# Designing a minibinder for a Prosthecobacter DUF7832 domain-containing protein

Target: MNQPKVYDKAKWHFETVDQHGLPEEHASHHIVFFFRWCIENDFVSEWLRTEWPEDYAAVRDGQLSALDYFEKLDLCLIDDMLTDEGNAFASAYFEYETGRYIDDLLATLKGDLPSEYHIPFNEDTYGRLRQVMDSRYAAWKTGNVASVSKKRKWWQFWK

Starting minibinder: QLYPKDFSDEAARAMARDFEKLRNMDEEEREDFLKDMNKDADGNARPKLKFFKDGSLQLIVDFPDGRVIIYLYKGNKLYLLLDKKKQ

Predicted structure:
């Protein structure tokens, strides 16, 4: 039996976002930056495209924002939402413990802000992060895995 | 100290995010996380969580050889409280 891989859930960040005094939707922004990039690279799964075709068409046409699309998908980023290529890259890059996505997000967009949850969520911030994600994906495709993987999980140092 | 001396800032951030997740997970999600953590540690780690009224939590890891590691996550900071080596 295949267990679904859950990459992230907005709810896992609600308490931290609340402690910062921020609106709850700020818990989703770091996830949606990556999910929007996946949508734009045609990594939305066949399942999502066939099961809810009107929503998929709307997000592709710009009638529905990536954030609103993510909200319709229950605020979770799960492997059944992505193609095989999307999952291969997400596992290498987005994965918290071993990937560099959060490091790139912070390096690109955090600046002097108190946290990643304070990062403005708009076309400018996405455009800046997209360039980094494009570069990481290009390097990953050519077999240059040093740029998108190879961090060990921190508990592997127990050995 | 906030984390083991050998850890990069990136590793320390990953630790802190995992503790943030564990704080917000339901019981089944936590059990799955700890099970996977043990599998990655060659099946010999016995991790468990303690939660406190102030919203902090500890991860306590016992090993068969007598090693014990205790982490505390409090105030969005990670502390290494104990790393008792087998001796």
């Amino acid at each position: 039996m295949n267990q679904p891989k859950v990459y992230d859930k907005a709810k896992w960040h609600f308490e931290t976002v609340d402690q910062h005094g921020l609106p709850e939707e700020h818990a989703s922004h770091h996830i949606v930056f990556f999910f929007r990039w996946c949508i734009e690279n045609d990594f939305v799964s066949e399942w999502l495209r066939t099961e809810w075709p009107e929503d998929y068409a709307a997000v592709r046409d710009g009638q529905l924002s990536a954030l609103d699309y993510f909200e319709k998908l229950d605020l979770c980023l799960i492997d059944d939402m992505l193609t095989d290529e999307g999952n291969a890259f997400a596992s290498a890059y987005f994965e918290y413990e071993t990937g560099r996505y959060i490091d790139d997000l912070l390096a690109t967009l955090k600046g002097d802000l108190p946290s990643e949850y304070h990062i403005p969520f708009n076309e400018d911030t996405y455009g800046r992060l997209r360039q980094v994600m494009d570069s990481r994906y290009a390097a990953w495709k050519t077999g240059n895995v040093a740029s998108v993987s190879k961090k060990r999980k921190w508990w592997q140092f127990w050995k | 100290q906030l984390y083991p001396k050998d850890f990069s800032d990136e590793a320390a951030r990953a630790m802190a995010r995992d503790f943030e997740k564990l704080r917000n997970m339901d019981e089944e999600e936590r059990e799955d996380f700890l099970k996977d953590m043990n599998k990655d540690a060659d099946g010999n780690a016995r991790p468990k969580l303690k939660f406190f009224k102030d919203g902090s939590l500890q991860l306590i890891v016992d090993f068969p050889d007598g090693r014990v590691i205790i982490y505390l996550y409090k105030g969005n900071k990670l502390y290494l409280l104990l790393d008792k080596k087998k001796q």

All structures and binding outcomes here are computed predictions, not measurements.

## Contacts around the target's Gln19 and Trp154

Leucines in place of the binder's Ala41 and Asn76 are predicted to enhance affinity. The old residues only graze the target, whereas Leu41, in the second helix, packs against target Trp155 and Trp158, and Leu76, in a loop, meets target Thr16, Gln19 and His20. Added nonpolar contact plausibly helps at either site. This variant becomes the working design.

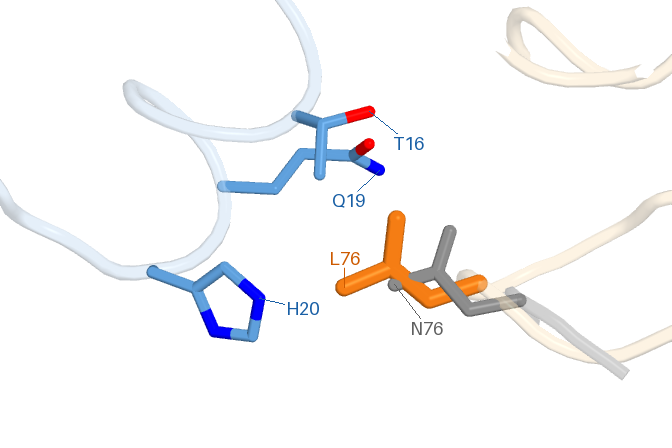
Leucine (orange) in place of binder Asn76 (gray), with target Thr16, Gln19 and His20 (blue). The close-ups each come from a single predicted structure, whose polar contacts are dashed; the text follows the consensus of the predictions, so the two can differ.

With glutamine in place of Phe7 and methionine in place of Asp18, binding is expected to weaken. The binder's loop loses its packing on target Trp154 and Phe157. In the first helix, Met18 trades a hydrogen bond to target Trp154 for packing on Trp155. Either substitution could be responsible, and neither is kept.

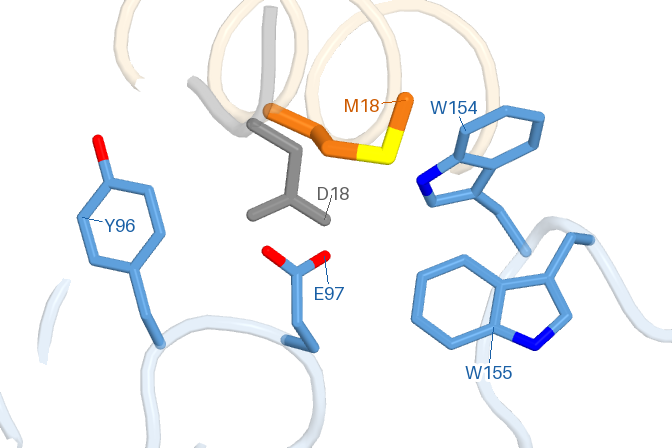
Methionine in place of binder Asp18, with target Glu97, Trp154 and Trp155.

Asparagines in place of Phe19 and Asp40 make predicted binding far weaker. Binder position 19 loses contact with target Trp154. Asp40, in the second helix, forms a salt bridge with target Lys153 and hydrogen bonds with Trp155 and Lys159; its neutral replacement keeps none of these.

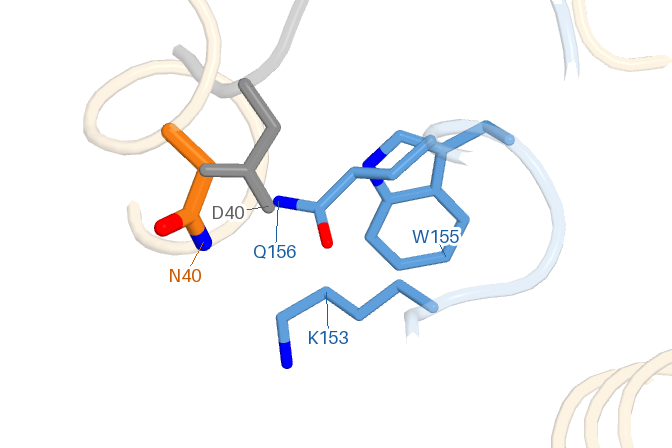
Asparagine in place of binder Asp40, with target Lys153, Trp155 and Gln156.

## The second helix and the target's charges

The binder with aspartate in place of Glu29 and lysine in place of Asp40 is predicted to bind far less avidly than the working design. The shorter Asp29 keeps a salt bridge to target Lys9 but loses the one to Lys11. Lys40 puts a positive charge beside target Lys153, probably turning attraction into repulsion.

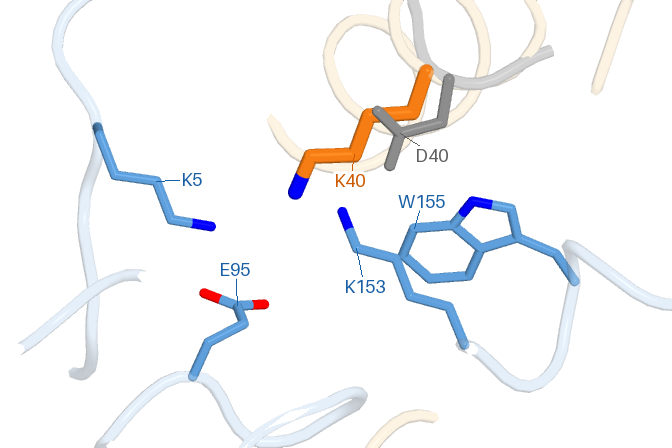
Lysine in place of binder Asp40 near target Lys153 and Trp155, with the old binder laid onto the new pose.

Arginine in place of Met37 and tyrosine in place of Leu76 give a looser modelled binder. Arg37 gains a salt bridge to target Glu97 but leaves Trp154, while Tyr76 exchanges leucine's packing for a hydrogen bond to target Gln19. The new polar contacts apparently do not repay the lost packing.

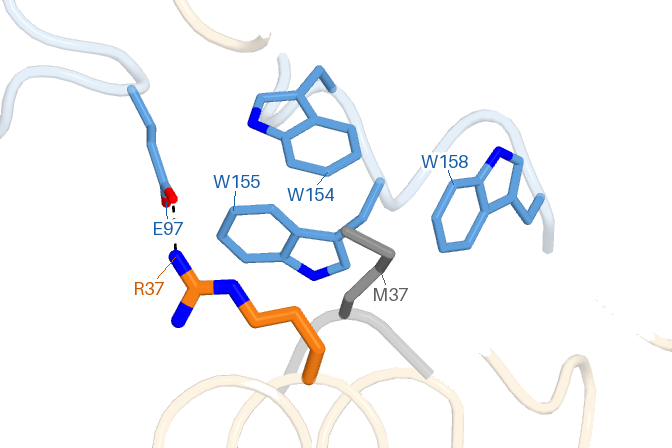
Arginine in place of binder Met37, with target Glu97, Trp154 and Trp155.

## Around the target's Trp12 and Trp158

Proline in place of Ala11 and glycine in place of Asn24, both in the first helix, raise predicted affinity. Pro11 packs on target Phe157 as alanine does. Gly24 gives up a hydrogen bond to the backbone of target Trp12 and most of its packing there. The contacts do not explain the gain, but both substitutions join the working design.

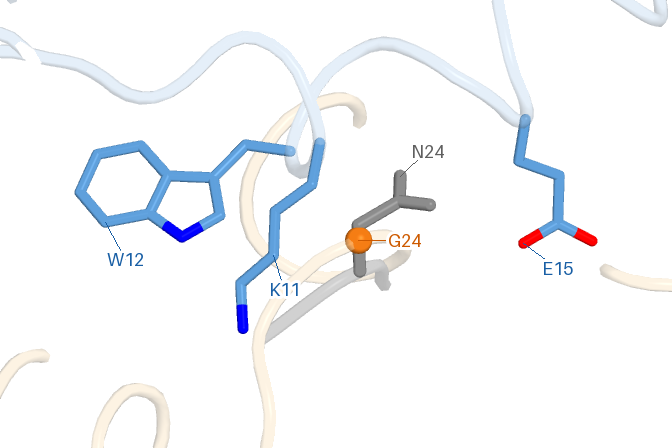
Glycine in place of binder Asn24, with target Lys11, Trp12 and Glu15.

With tryptophan in place of Tyr71 and threonine in place of Leu76, binding is expected to weaken. The larger ring, on the binder's third strand, still packs on target Trp158 and finds no new partner. Thr76 loses target Gln19 and only brushes His20, which suggests it is too short.

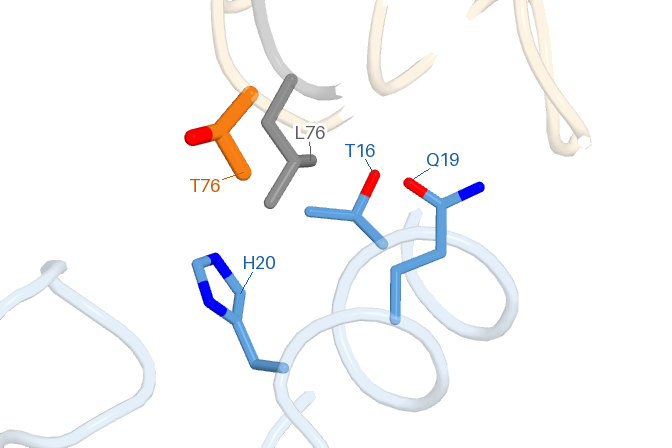
Threonine in place of binder Leu76, with target Thr16, Gln19 and His20.

Tryptophan in place of Gly24 and valine in place of Asp40 make predicted binding far weaker. The complex cannot be modelled confidently, so the new contacts are unknown. Valine cannot reproduce aspartate's salt bridge to target Lys153, and a bulky ring may crowd target Trp12.

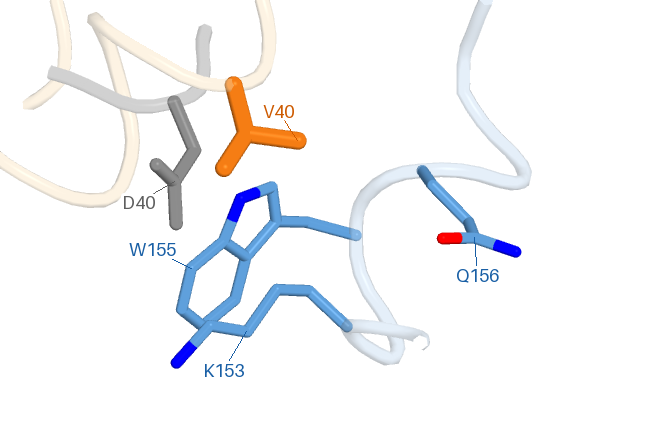
Valine in place of binder Asp40, with target Lys153, Trp155 and Gln156.

The binder with leucine in place of Met15 and histidine in place of Arg67 is predicted to bind about as avidly as the working design. Leu15 preserves the packing on target Trp154. His67 drops a hydrogen bond to the backbone of target Trp158, which therefore seems dispensable. Neither substitution is carried forward.

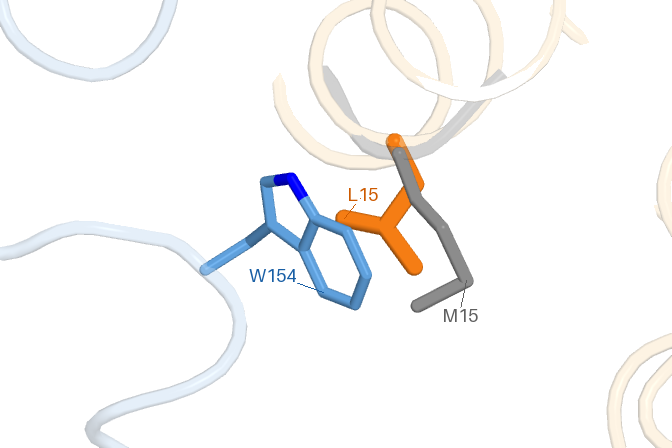
Leucine in place of binder Met15, with target Trp154.

Alanines in place of Gly24 and Glu29 give a far looser modelled binder, with no reliable placement on the target. Alanine cannot supply Glu29's salt bridge to target Lys9 or its hydrogen bond to Trp12. That is a plausible cause, although the added methyl at binder position 24 may also matter.

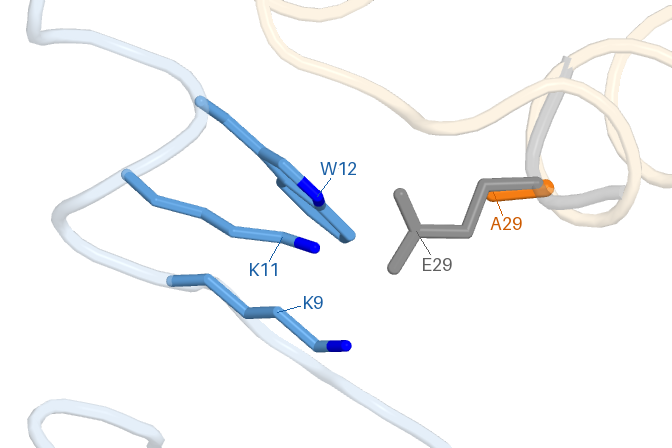
Alanine in place of binder Glu29 near target Lys9, Lys11 and Trp12, with the variant laid onto the earlier design's pose.

## The first helix and its neighbours

Leucine in place of Asp18 and tryptophan in place of Arg23 sharply reduce predicted affinity. Leu18 packs on target Trp154 and Trp155, though the binder's Phe19 and Met37 lose contact with Trp154. Trp23 turns to target Glu15, giving up arginine's hydrogen bonds to Thr16 and Gln19. The two effects cannot be separated.

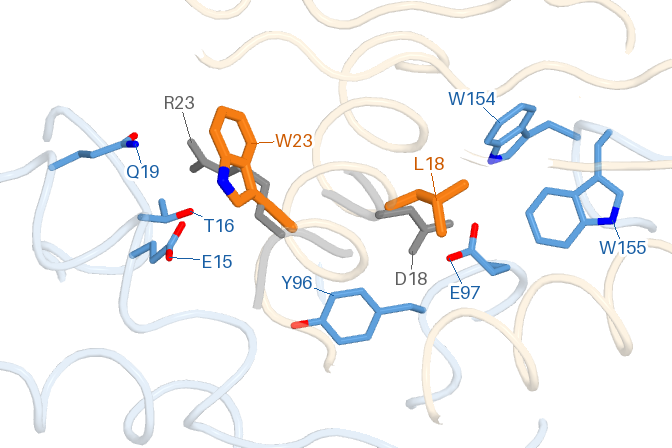
Leucine and tryptophan in place of binder Asp18 and Arg23, with target Glu15, Thr16, Gln19, Trp154 and Trp155.

With arginine in place of Lys21, binding is expected to strengthen. Both side chains pack on target Trp12, His13 and Tyr96 and form a salt bridge with Glu97. The partners are unchanged, but arginine's flat, charged tip may fit better among aromatic rings. Arg21 enters the working design.

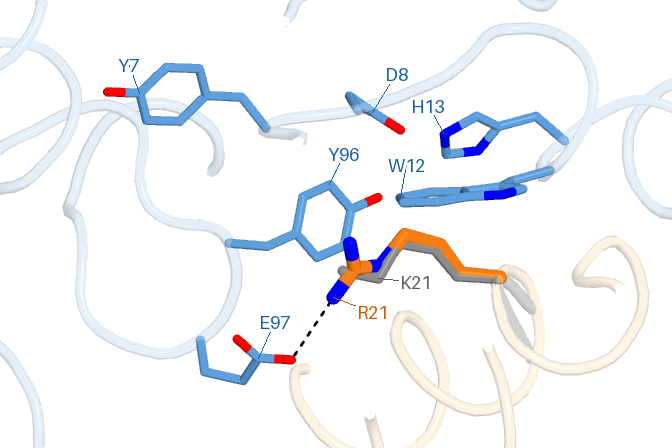
Arginine in place of binder Lys21, with target Trp12, His13, Tyr96 and Glu97.

Leucine in place of Met25 and tryptophan in place of Tyr71 make predicted binding far weaker. They still pack on target Trp12 and Trp158 respectively, so their own contacts do not explain the drop. Elsewhere, binder Arg21 loses target His13 and binder Glu29 loses target Lys9, hinting at a disturbed fit.

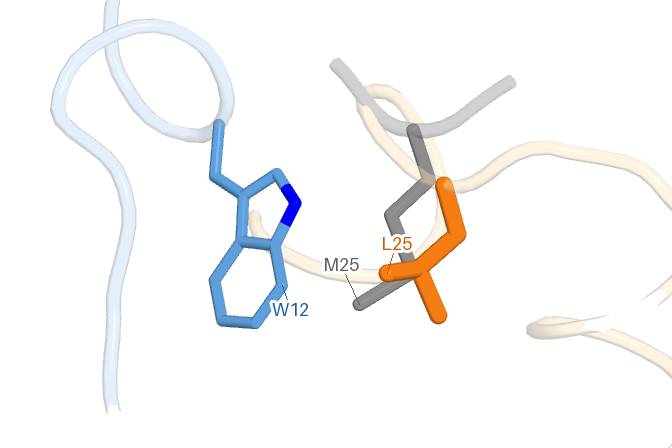
Leucine in place of binder Met25, with target Trp12.

The binder with glutamate in place of Ala14 and asparagine in place of Arg21 is predicted to bind less avidly than the working design. Glu14 leaves target Trp154 and pairs with Lys150, but lies near the like charge of Asp103. Short, neutral Asn21 keeps only target Trp12, losing two aromatic partners and the Glu97 salt bridge.

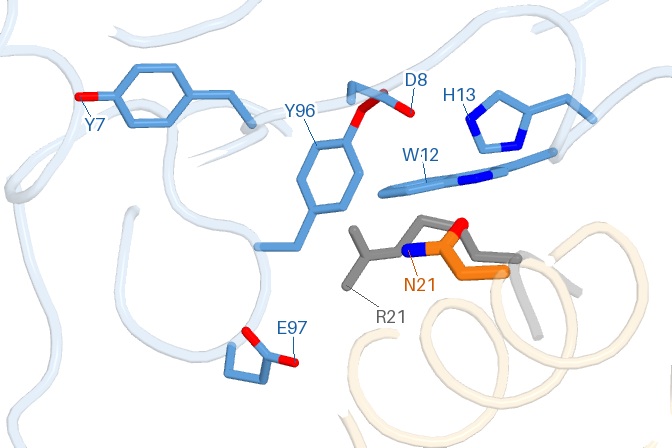
Asparagine in place of binder Arg21, with target Trp12, His13, Tyr96 and Glu97.

Alanine in place of Arg23 gives a looser modelled binder. The hydrogen bonds to target Thr16 and Gln19 disappear, and new ones from binder Glu20 to target His13 and Tyr117 apparently do not compensate. Because this substitution stands alone, it shows directly that the predictions prefer arginine to alanine here.

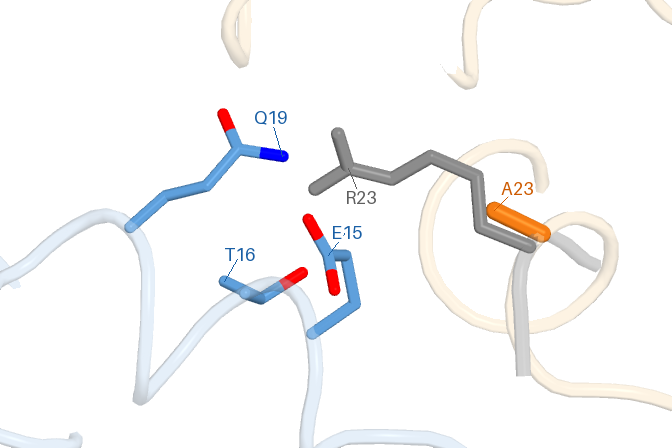
Alanine in place of binder Arg23, with target Glu15, Thr16 and Gln19.

Methionine in place of Asp18 and lysine in place of Gly55 enhance predicted affinity. Met18 removes a negative charge beside target Glu97 and packs on Trp154 and Trp155, while Lys55, on the second strand, packs on target Glu15. Both are kept. Met18 also appears in the less successful variant with Gln7, so its value may depend on accompanying substitutions, or Lys55 may supply the gain.

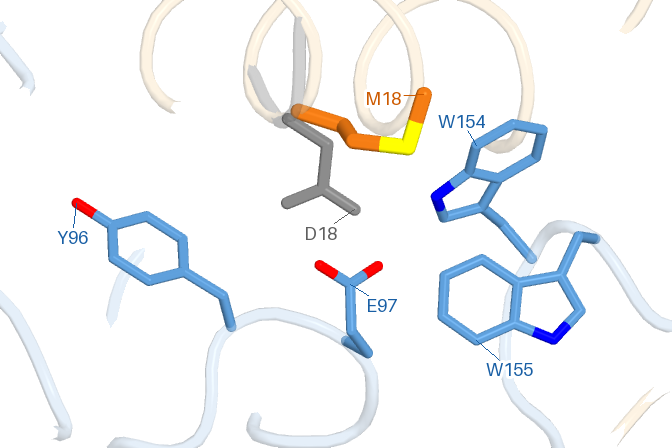
Methionine in place of binder Asp18, with target Glu97, Trp154 and Trp155.

With serine in place of Ala14 and glutamate in place of Asp36, binding is expected to weaken greatly. Ser14 still touches target Trp154, and neither acid at binder position 36 holds a steady target contact. A hydroxyl may suit that ring less well than a methyl, but the contacts do not account for so large a loss. The working design stays as it is.

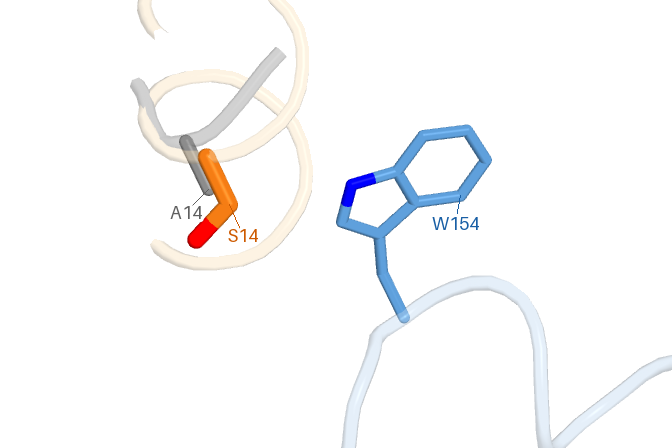
Serine in place of binder Ala14, with target Trp154.

## The complete interface

The best design carries Pro11, Met18, Arg21, Gly24, Leu41, Lys55 and Leu76. It has a confidently modelled interface and is predicted to bind far better than the starting minibinder.

Final sequence: QLYPKDFSDEPARAMARMFERLRGMDEEEREDFLKDMNKDLDGNARPKLKFFKDKSLQLIVDFPDGRVIIYLYKGLKLYLLLDKKKQ

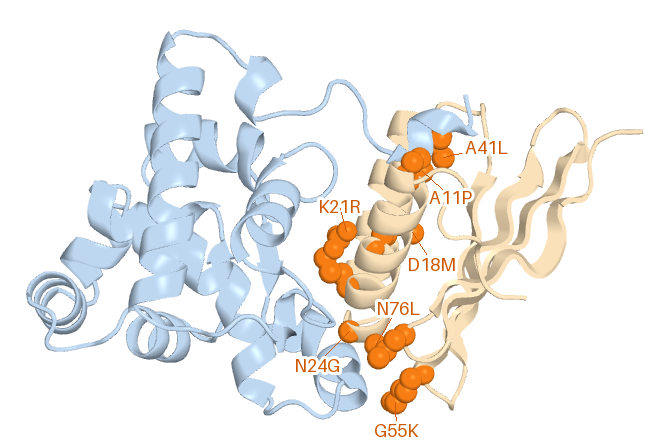
The final complex, with the target pale blue, the binder pale orange and side chains that differ from the start as orange spheres.

The predictions favor nonpolar cover for target Trp154, Trp155 and Trp158, supplied by binder Ala14, Met15, Met18, Phe33, Met37, Leu41 and the strand residues Leu59, Val61 and Phe63. They also favor binder Leu76 against target Gln19 and His20.

Around target Trp12, they favor arginine at binder position 21, reaching target Tyr96 and Glu97, and at position 23, hydrogen bonding to target Thr16. These are the only preferences tested by single substitutions. Binder Glu29, facing target Lys9 and Lys11, and Asp40, beside target Lys153 and Trp155, look worth preserving, since every variant replacing either fares far worse.

On the less certain evidence of paired substitutions, the predictions argue against enlarging binder Gly24, placing tryptophan at position 71, or making positions 14, 37 and 76 polar.